Interviewer: The target is a salivary secreted peptide from Ditrysia.

Target sequence: MKLYILGLLLAVVVATECGHTFMGTNVMRRQAHHAKAKFAANTFSKRIEYVSYTIPNSHNQSIQGILAYDLTNSGASANVTSGGLGFNHVTLRLKSDRGKRLQYDIYIYV

Starting minibinder: DILIIIIIKMAKKLIRLKKELEKGIKQGPPENFQKNKQLNTEIKKLKKELKKKIKILIIKIINN

Modelled complex:
């Protein structure tokens, strides 16, 4: 009855997890970096990894767009821990669900 | 009850938005950046609101 409805709703919330990160824009911007980040799962814990990018020879260039697309379609996350939009560099902390691998497709626009 | 109706409507919308986002990403992540960003933001906001209303429903069930 009400418990079955609640259980179904919680399943919908879990099934709609997505770990993508979209920051800024790529409109009229150059794709300065494209890389895939793949890391194996830890058996009993989350996998946490840091990935960084710095604009080479950054004469008045700054990051205007960041796309971190989660290829696992899970509860993974990608968060800026240093730099980011308006900076010439960015560090992303990539975190998986427990026992799940990390797999991100990352695009940087300047 | 009205709360349950609202929650079901939100859950249906969430499923639809997730499917739309998956479709847009399959066309290529960079090609639909702005559209996919808007969908992702809307999904996150809707999920947050849905969780709040589910908490209220849980409290009502416990208090009965």
């Amino acid at each position: 009855m009400k418990l079955y409805i609640l259980g179904l709703l919680l399943a919908v919330v879990v099934a709609t997890e997505c770990g993508h990160t979209f920051m800024g824009t790529n409109v009229m911007r150059r794709q300065a970096h494209h890389a895939k980040a793949k890391f194996a799962a830890n058996t009993f814990s989350k996998r946490i990894e840091y990935v960084s990018y710095t604009i080479p020879n950054s004469h008045n260039q700054s990051i205007q767009g960041i796309l971190a697309y989660d290829l696992t379609n899970s509860g993974a996350s990608a968060n800026v821990t240093s730099g980011g939009l308006g900076f010439n560099h960015v560090t992303l902390r990539l975190k998986s669900d427990r026992g799940k691998r990390l797999q991100y497709d990352i695009y940087i626009y300047v | 009850d009205i709360l349950i109706i609202i929650i079901i409507k939100m859950a249906k919308k969430l499923i639809r938005l997730k499917k739309e986002l998956e479709k847009g990403i399959k066309q290529g992540p960079p090609e639909n950046f702005q559209k996919n960003k808007q969908l992702n933001t809307e999904i996150k906001k809707l999920k947050k609101e849905l969780k709040k209303k589910i908490k209220i429903l849980i409290i009502k069930i416990i208090n009965n």

Designer: All structures and binding outcomes here are predictions, and none is measured.

Interviewer: The first step is Leu57Phe, in the binder's second helix. What happens?

Designer: It is predicted to be neutral. Leu57 has no steady contact, and the larger ring reaches target Lys2, but to no apparent benefit.

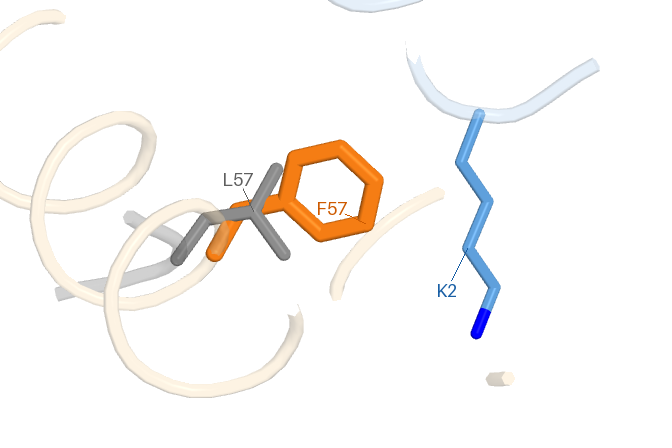
Leu57Phe near target Lys2, with the old side chain gray, the new one orange and target residues blue. Each close-up shows one of several predicted models, with close polar atoms joined by dashes; the text counts only contacts that most of the models share.

Interviewer: And Pro30Phe with Phe33Ala, in the binder's loop?

Designer: Predicted binding is unchanged. Phe30 trades proline's contact with target Tyr107 for Asn26 and Tyr109. Ala33 keeps only target Leu67 from a broad patch, so one ring may compensate for the other.

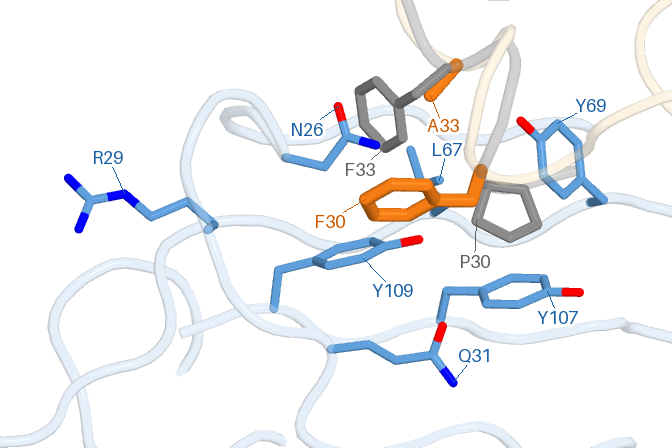
Pro30Phe and Phe33Ala near target Asn26, Leu67, Tyr107 and Tyr109.

Interviewer: What about Asn40Asp, in the second helix?

Designer: It scores level with the current lead. Aspartate still lies against target Phe22 but cannot donate asparagine's hydrogen bond to the His20 backbone, which seems dispensable.

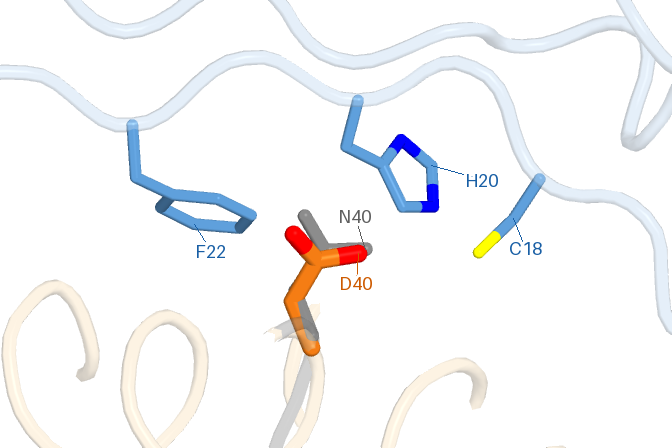
Asn40Asp beside target His20 and Phe22.

Interviewer: Ile7Leu, in the first helix?

Designer: That is predicted to be beneficial and becomes the current lead. Both side chains meet target Leu9, but binder Ala11, Leu57 and Ile61 gain contacts with target Val12, Leu6 and Leu3, respectively. Leucine suits helices better and may settle the binder against this hydrophobic target helix.

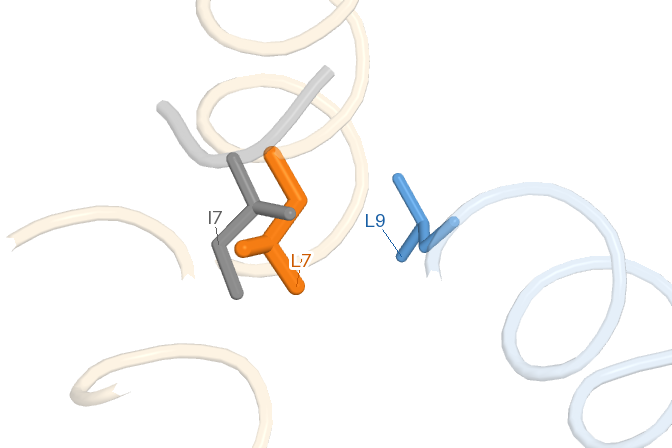
Ile7Leu beside target Leu9.

Interviewer: Next door, Ile8Glu?

Designer: Predicted binding stays the same. Ile8 only grazes target Leu9, and glutamate makes no lasting contact, so its charge probably stays clear of the interface.

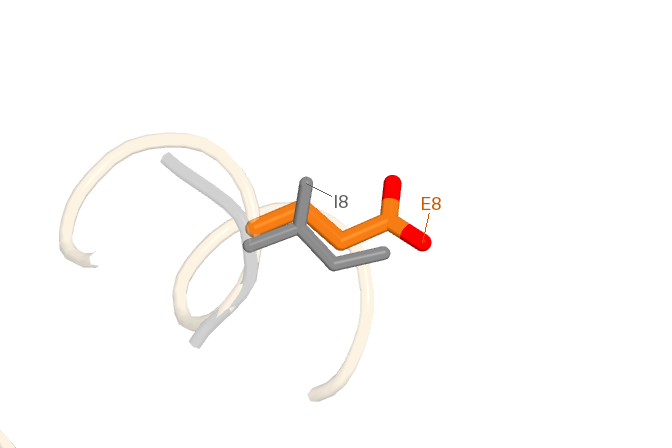
Ile8Glu, with no target residue close enough to be drawn.

Interviewer: How does Phe33Glu with Ile61Met fare?

Designer: The pair is predicted to be neutral. Glu33 gives up target Gly24 and Thr25, keeps Asn26 and Leu67, and gains a backbone hydrogen bond to Asn26. Met61, in the second helix, covers target Lys2, Leu3 and Leu6 just as isoleucine does.

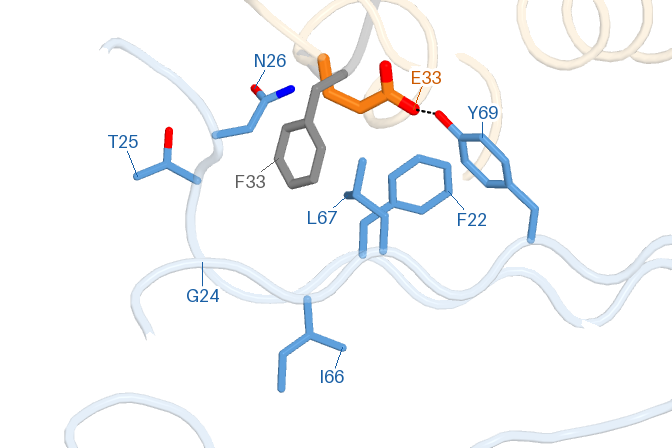
Phe33Glu near target Gly24, Thr25, Asn26 and Leu67.

Interviewer: Asn64Val, at the binder's tail?

Designer: It scores below the current lead. Neither residue holds a contact with the target, so the contacts don't explain the drop.

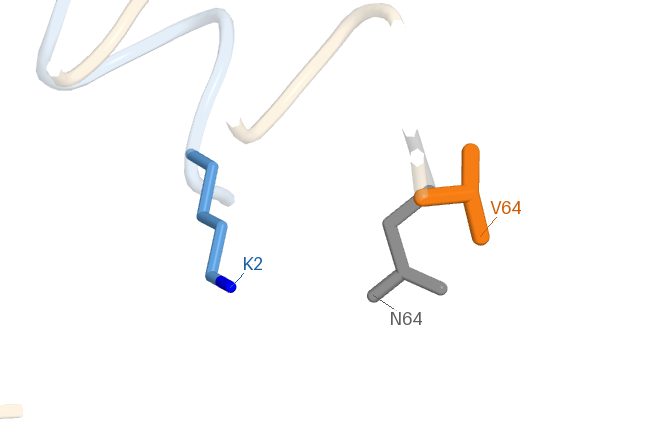
Asn64Val near target Lys2.

Interviewer: What does Lys18Glu do in the first helix?

Designer: Predicted binding is reduced. Lysine donates hydrogen bonds to the backbone of target Ala15 and Glu17, whereas glutamate only rests on Thr16. Losing that donor and placing an acid near Glu17 could both hurt.

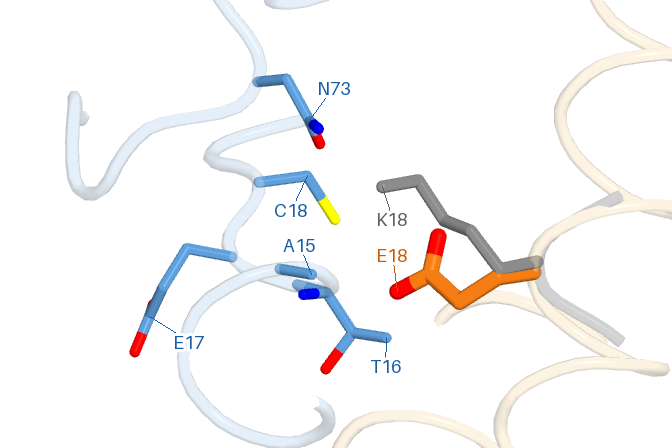
Lys18Glu near target Ala15, Thr16 and Glu17.

Interviewer: And Leu14Lys, one turn earlier?

Designer: That design is less likely to bind, by the model. Lysine keeps leucine's contact with target Thr16 and adds hydrogen bonds to it and the Val13 backbone. However, binder Lys47 loses its bond to the Thr16 backbone, and Lys51 leaves Val13. The new charge may disturb these neighboring lysines.

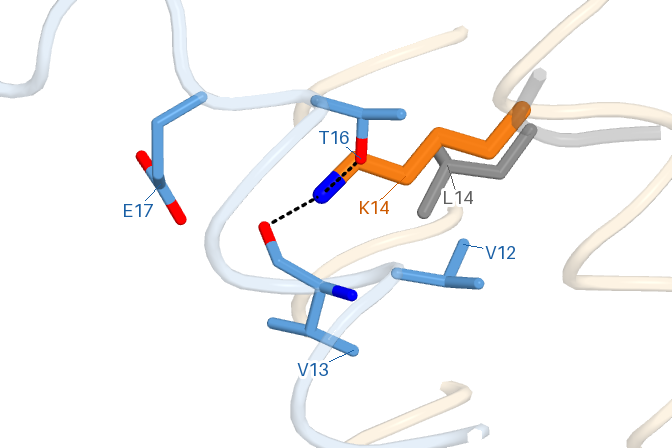
Leu14Lys near target Val13 and Thr16.

Interviewer: Glu22Asp, farther along that helix?

Designer: Predicted binding is improved, making this the current lead. Either acid just brushes target Asn73, but binder Lys18 now bonds to Asn73 and lies against Cys18, releasing the Glu17 backbone. The shorter acid may help by repositioning that lysine, although the binder's loop also loses some contacts.

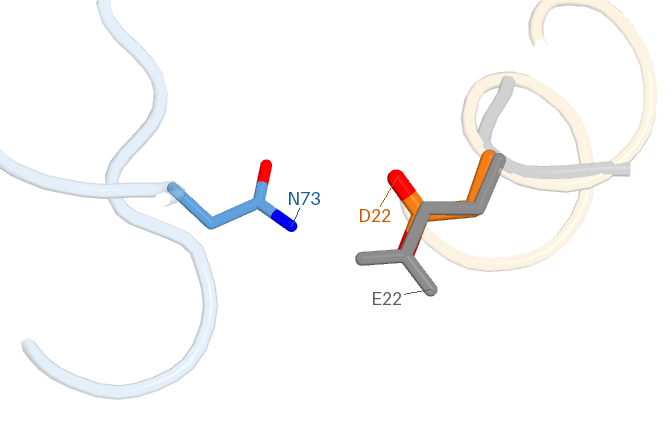
Glu22Asp near target Asn73.

Interviewer: Back in the loop, Pro30Ala?

Designer: The prediction is neutral. The hydrogen bond to target Asn26 comes from the binder's backbone, so alanine preserves it.

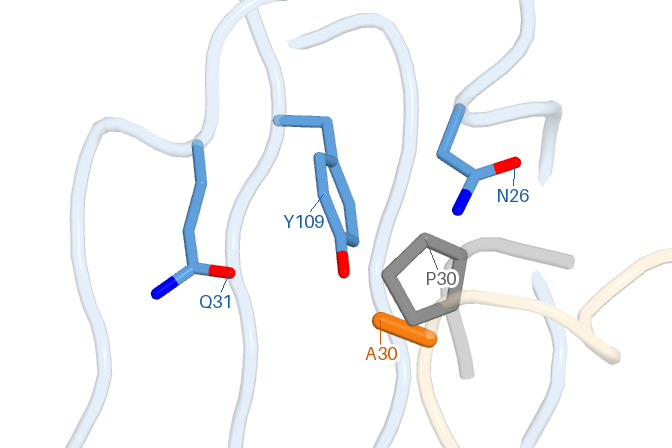
Pro30Ala beside target Asn26.

Interviewer: What about Ile4Met with Asp22Ser, both in the first helix?

Designer: Together they are predicted to be deleterious. Met4 keeps isoleucine's contacts with target Lys2 and Ile5. Ser22 loses touch with target Asn73, and binder Lys18 switches back from Asn73 to the Glu17 backbone. That fits a role for aspartate, but either mutation could be responsible.

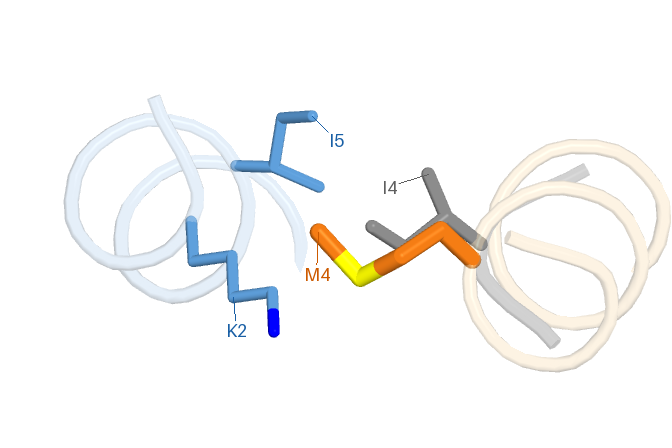
Ile4Met beside target Lys2 and Ile5.

Interviewer: Lys37His, in the second helix?

Designer: It scores about the same as the current lead. Histidine drops the hydrogen bond to the target's Gly24 backbone but stays against Phe22, suggesting that the packing suffices.

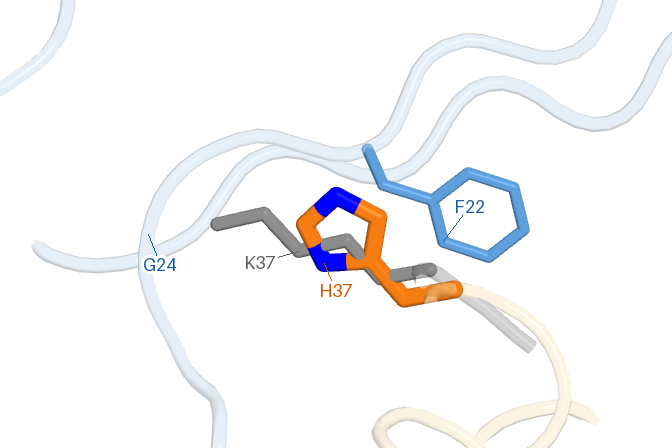
Lys37His near target Phe22 and Gly24.

Interviewer: And Asn40Asp again, with Lys47Arg in the same helix?

Designer: The pair scores above the current lead and replaces it. Asp40 stays on target Phe22. Position 47 loses its salt bridge to target Glu17 and its bond to the Thr16 backbone, but arginine packs along Val13, Thr16 and Glu17, bonding to Thr16 and the Val13 backbone. Binder Lys44 also gains a bond to the target's His20 backbone, while Lys18 releases Asn73.

Arginine's broad, donor-rich tip may suit the end of the target helix. Asn40Asp alone is neutral in an earlier design, which points toward Arg47, though the two could cooperate.

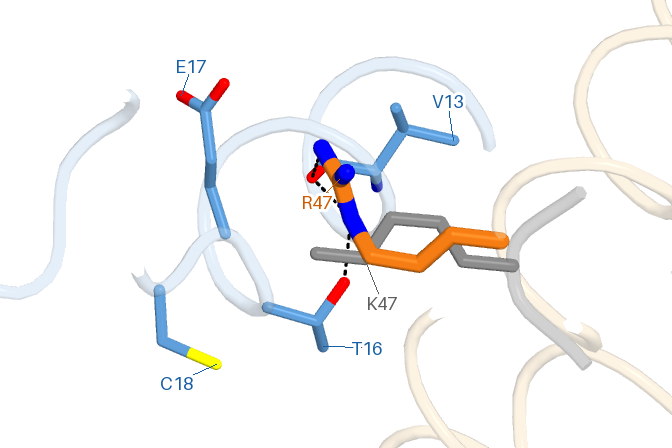
Lys47Arg near target Val13, Thr16 and Glu17.

Interviewer: Asp1Lys with Phe33Leu?

Designer: Predicted binding falls. At the binder's tip, Lys1 loses aspartate's faint contact with target Lys2 and brings a like charge. Leu33 retains target Asn26 and Leu67 but loses Phe22, Gly24, Thr25 and Tyr109. Earlier pairs tolerate losing this ring, so it cannot simply take the blame.

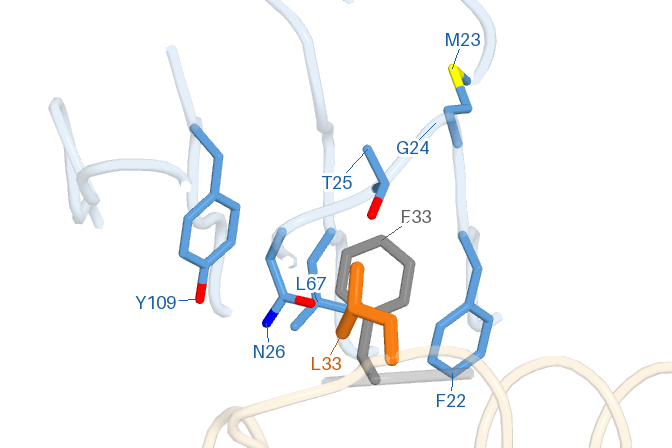
Phe33Leu near target Phe22, Asn26, Leu67 and Tyr109.

Interviewer: How about Lys18Met with Gly28Val?

Designer: The model makes this design less likely to bind. Met18 keeps target Thr16 but loses Cys18, and Val28 loses glycine's light contact with target Tyr69. Removing the positive charge may matter, as with Lys18Glu, or valine may strain the binder's loop.

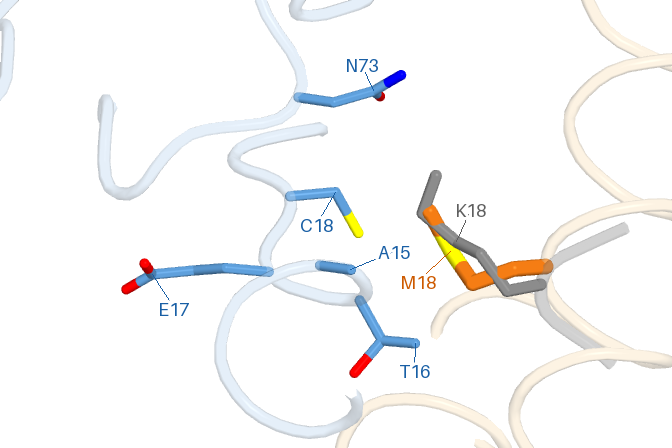
Lys18Met near target Thr16 and Cys18.

Interviewer: And Leu14Lys with Phe33Met?

Designer: That scores far below the current lead. Lys14 leaves target Thr16 and bonds to the Val12 backbone. Binder Arg47 loses its packing on Val13 and Thr16, though it gains a salt bridge to Glu17. Met33 loses target Phe22, Gly24 and Tyr109. Lysine at 14 again appears to disturb position 47, but Met33 may share the cost.

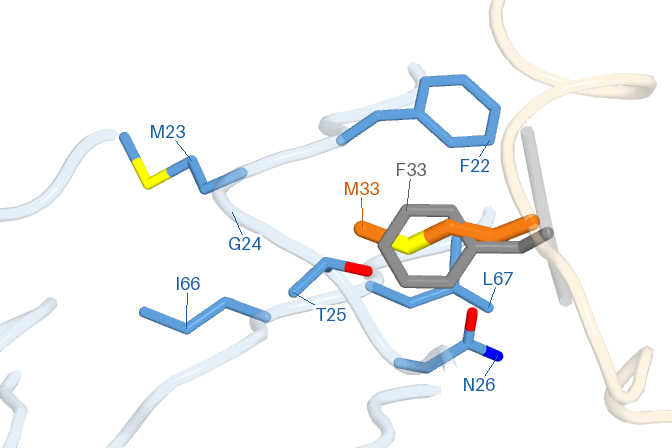
Phe33Met near target Phe22, Gly24, Asn26 and Leu67.

Interviewer: Which design comes out best?

Designer: The one carrying Ile7Leu, Glu22Asp, Asn40Asp and Lys47Arg. It scores far above the start, with a confidently predicted interface.

Final sequence: DILIIILIKMAKKLIRLKKELDKGIKQGPPENFQKNKQLDTEIKKLRKELKKKIKILIIKIINN

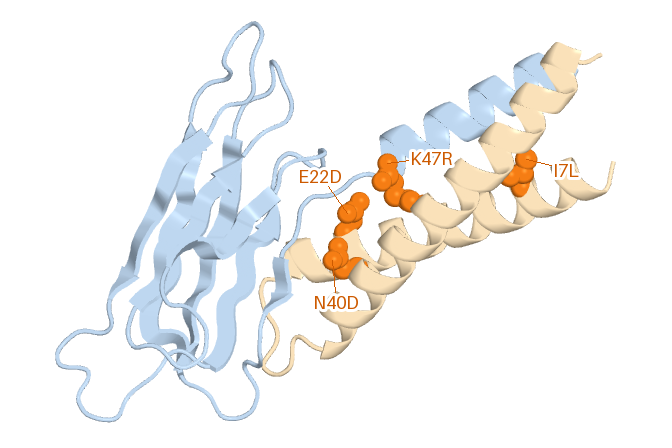
The final complex, with the target pale blue, the binder pale orange and the changed side chains as orange spheres.

Interviewer: What does this target want from a binder?

Designer: The predictions favor a hydrophobic face against its helix, with leucine at binder position 7 on target Leu9, supported by binder Ile15, Leu50, Ile54, Leu57, Ile58 and Ile61. Around target Thr16, they favor binder Leu14, the positive Lys18, and Arg47 in combination with Asp40. At binder position 22, the short acid is preferred.

Binder Phe33 covers a broad patch from target Phe22 to Tyr109, though its necessity is unproven. Binder positions 37 and 40 pack against target Phe22 and tolerate losing their hydrogen bonds, while 8 and 30 also accept change.

The predictions argue against lysine at binder position 14, glutamate at 18 and valine at 64. Extra hydrogen bonds alone are a poor guide, since a mutation's effect on its neighbors can apparently outweigh the contacts it adds.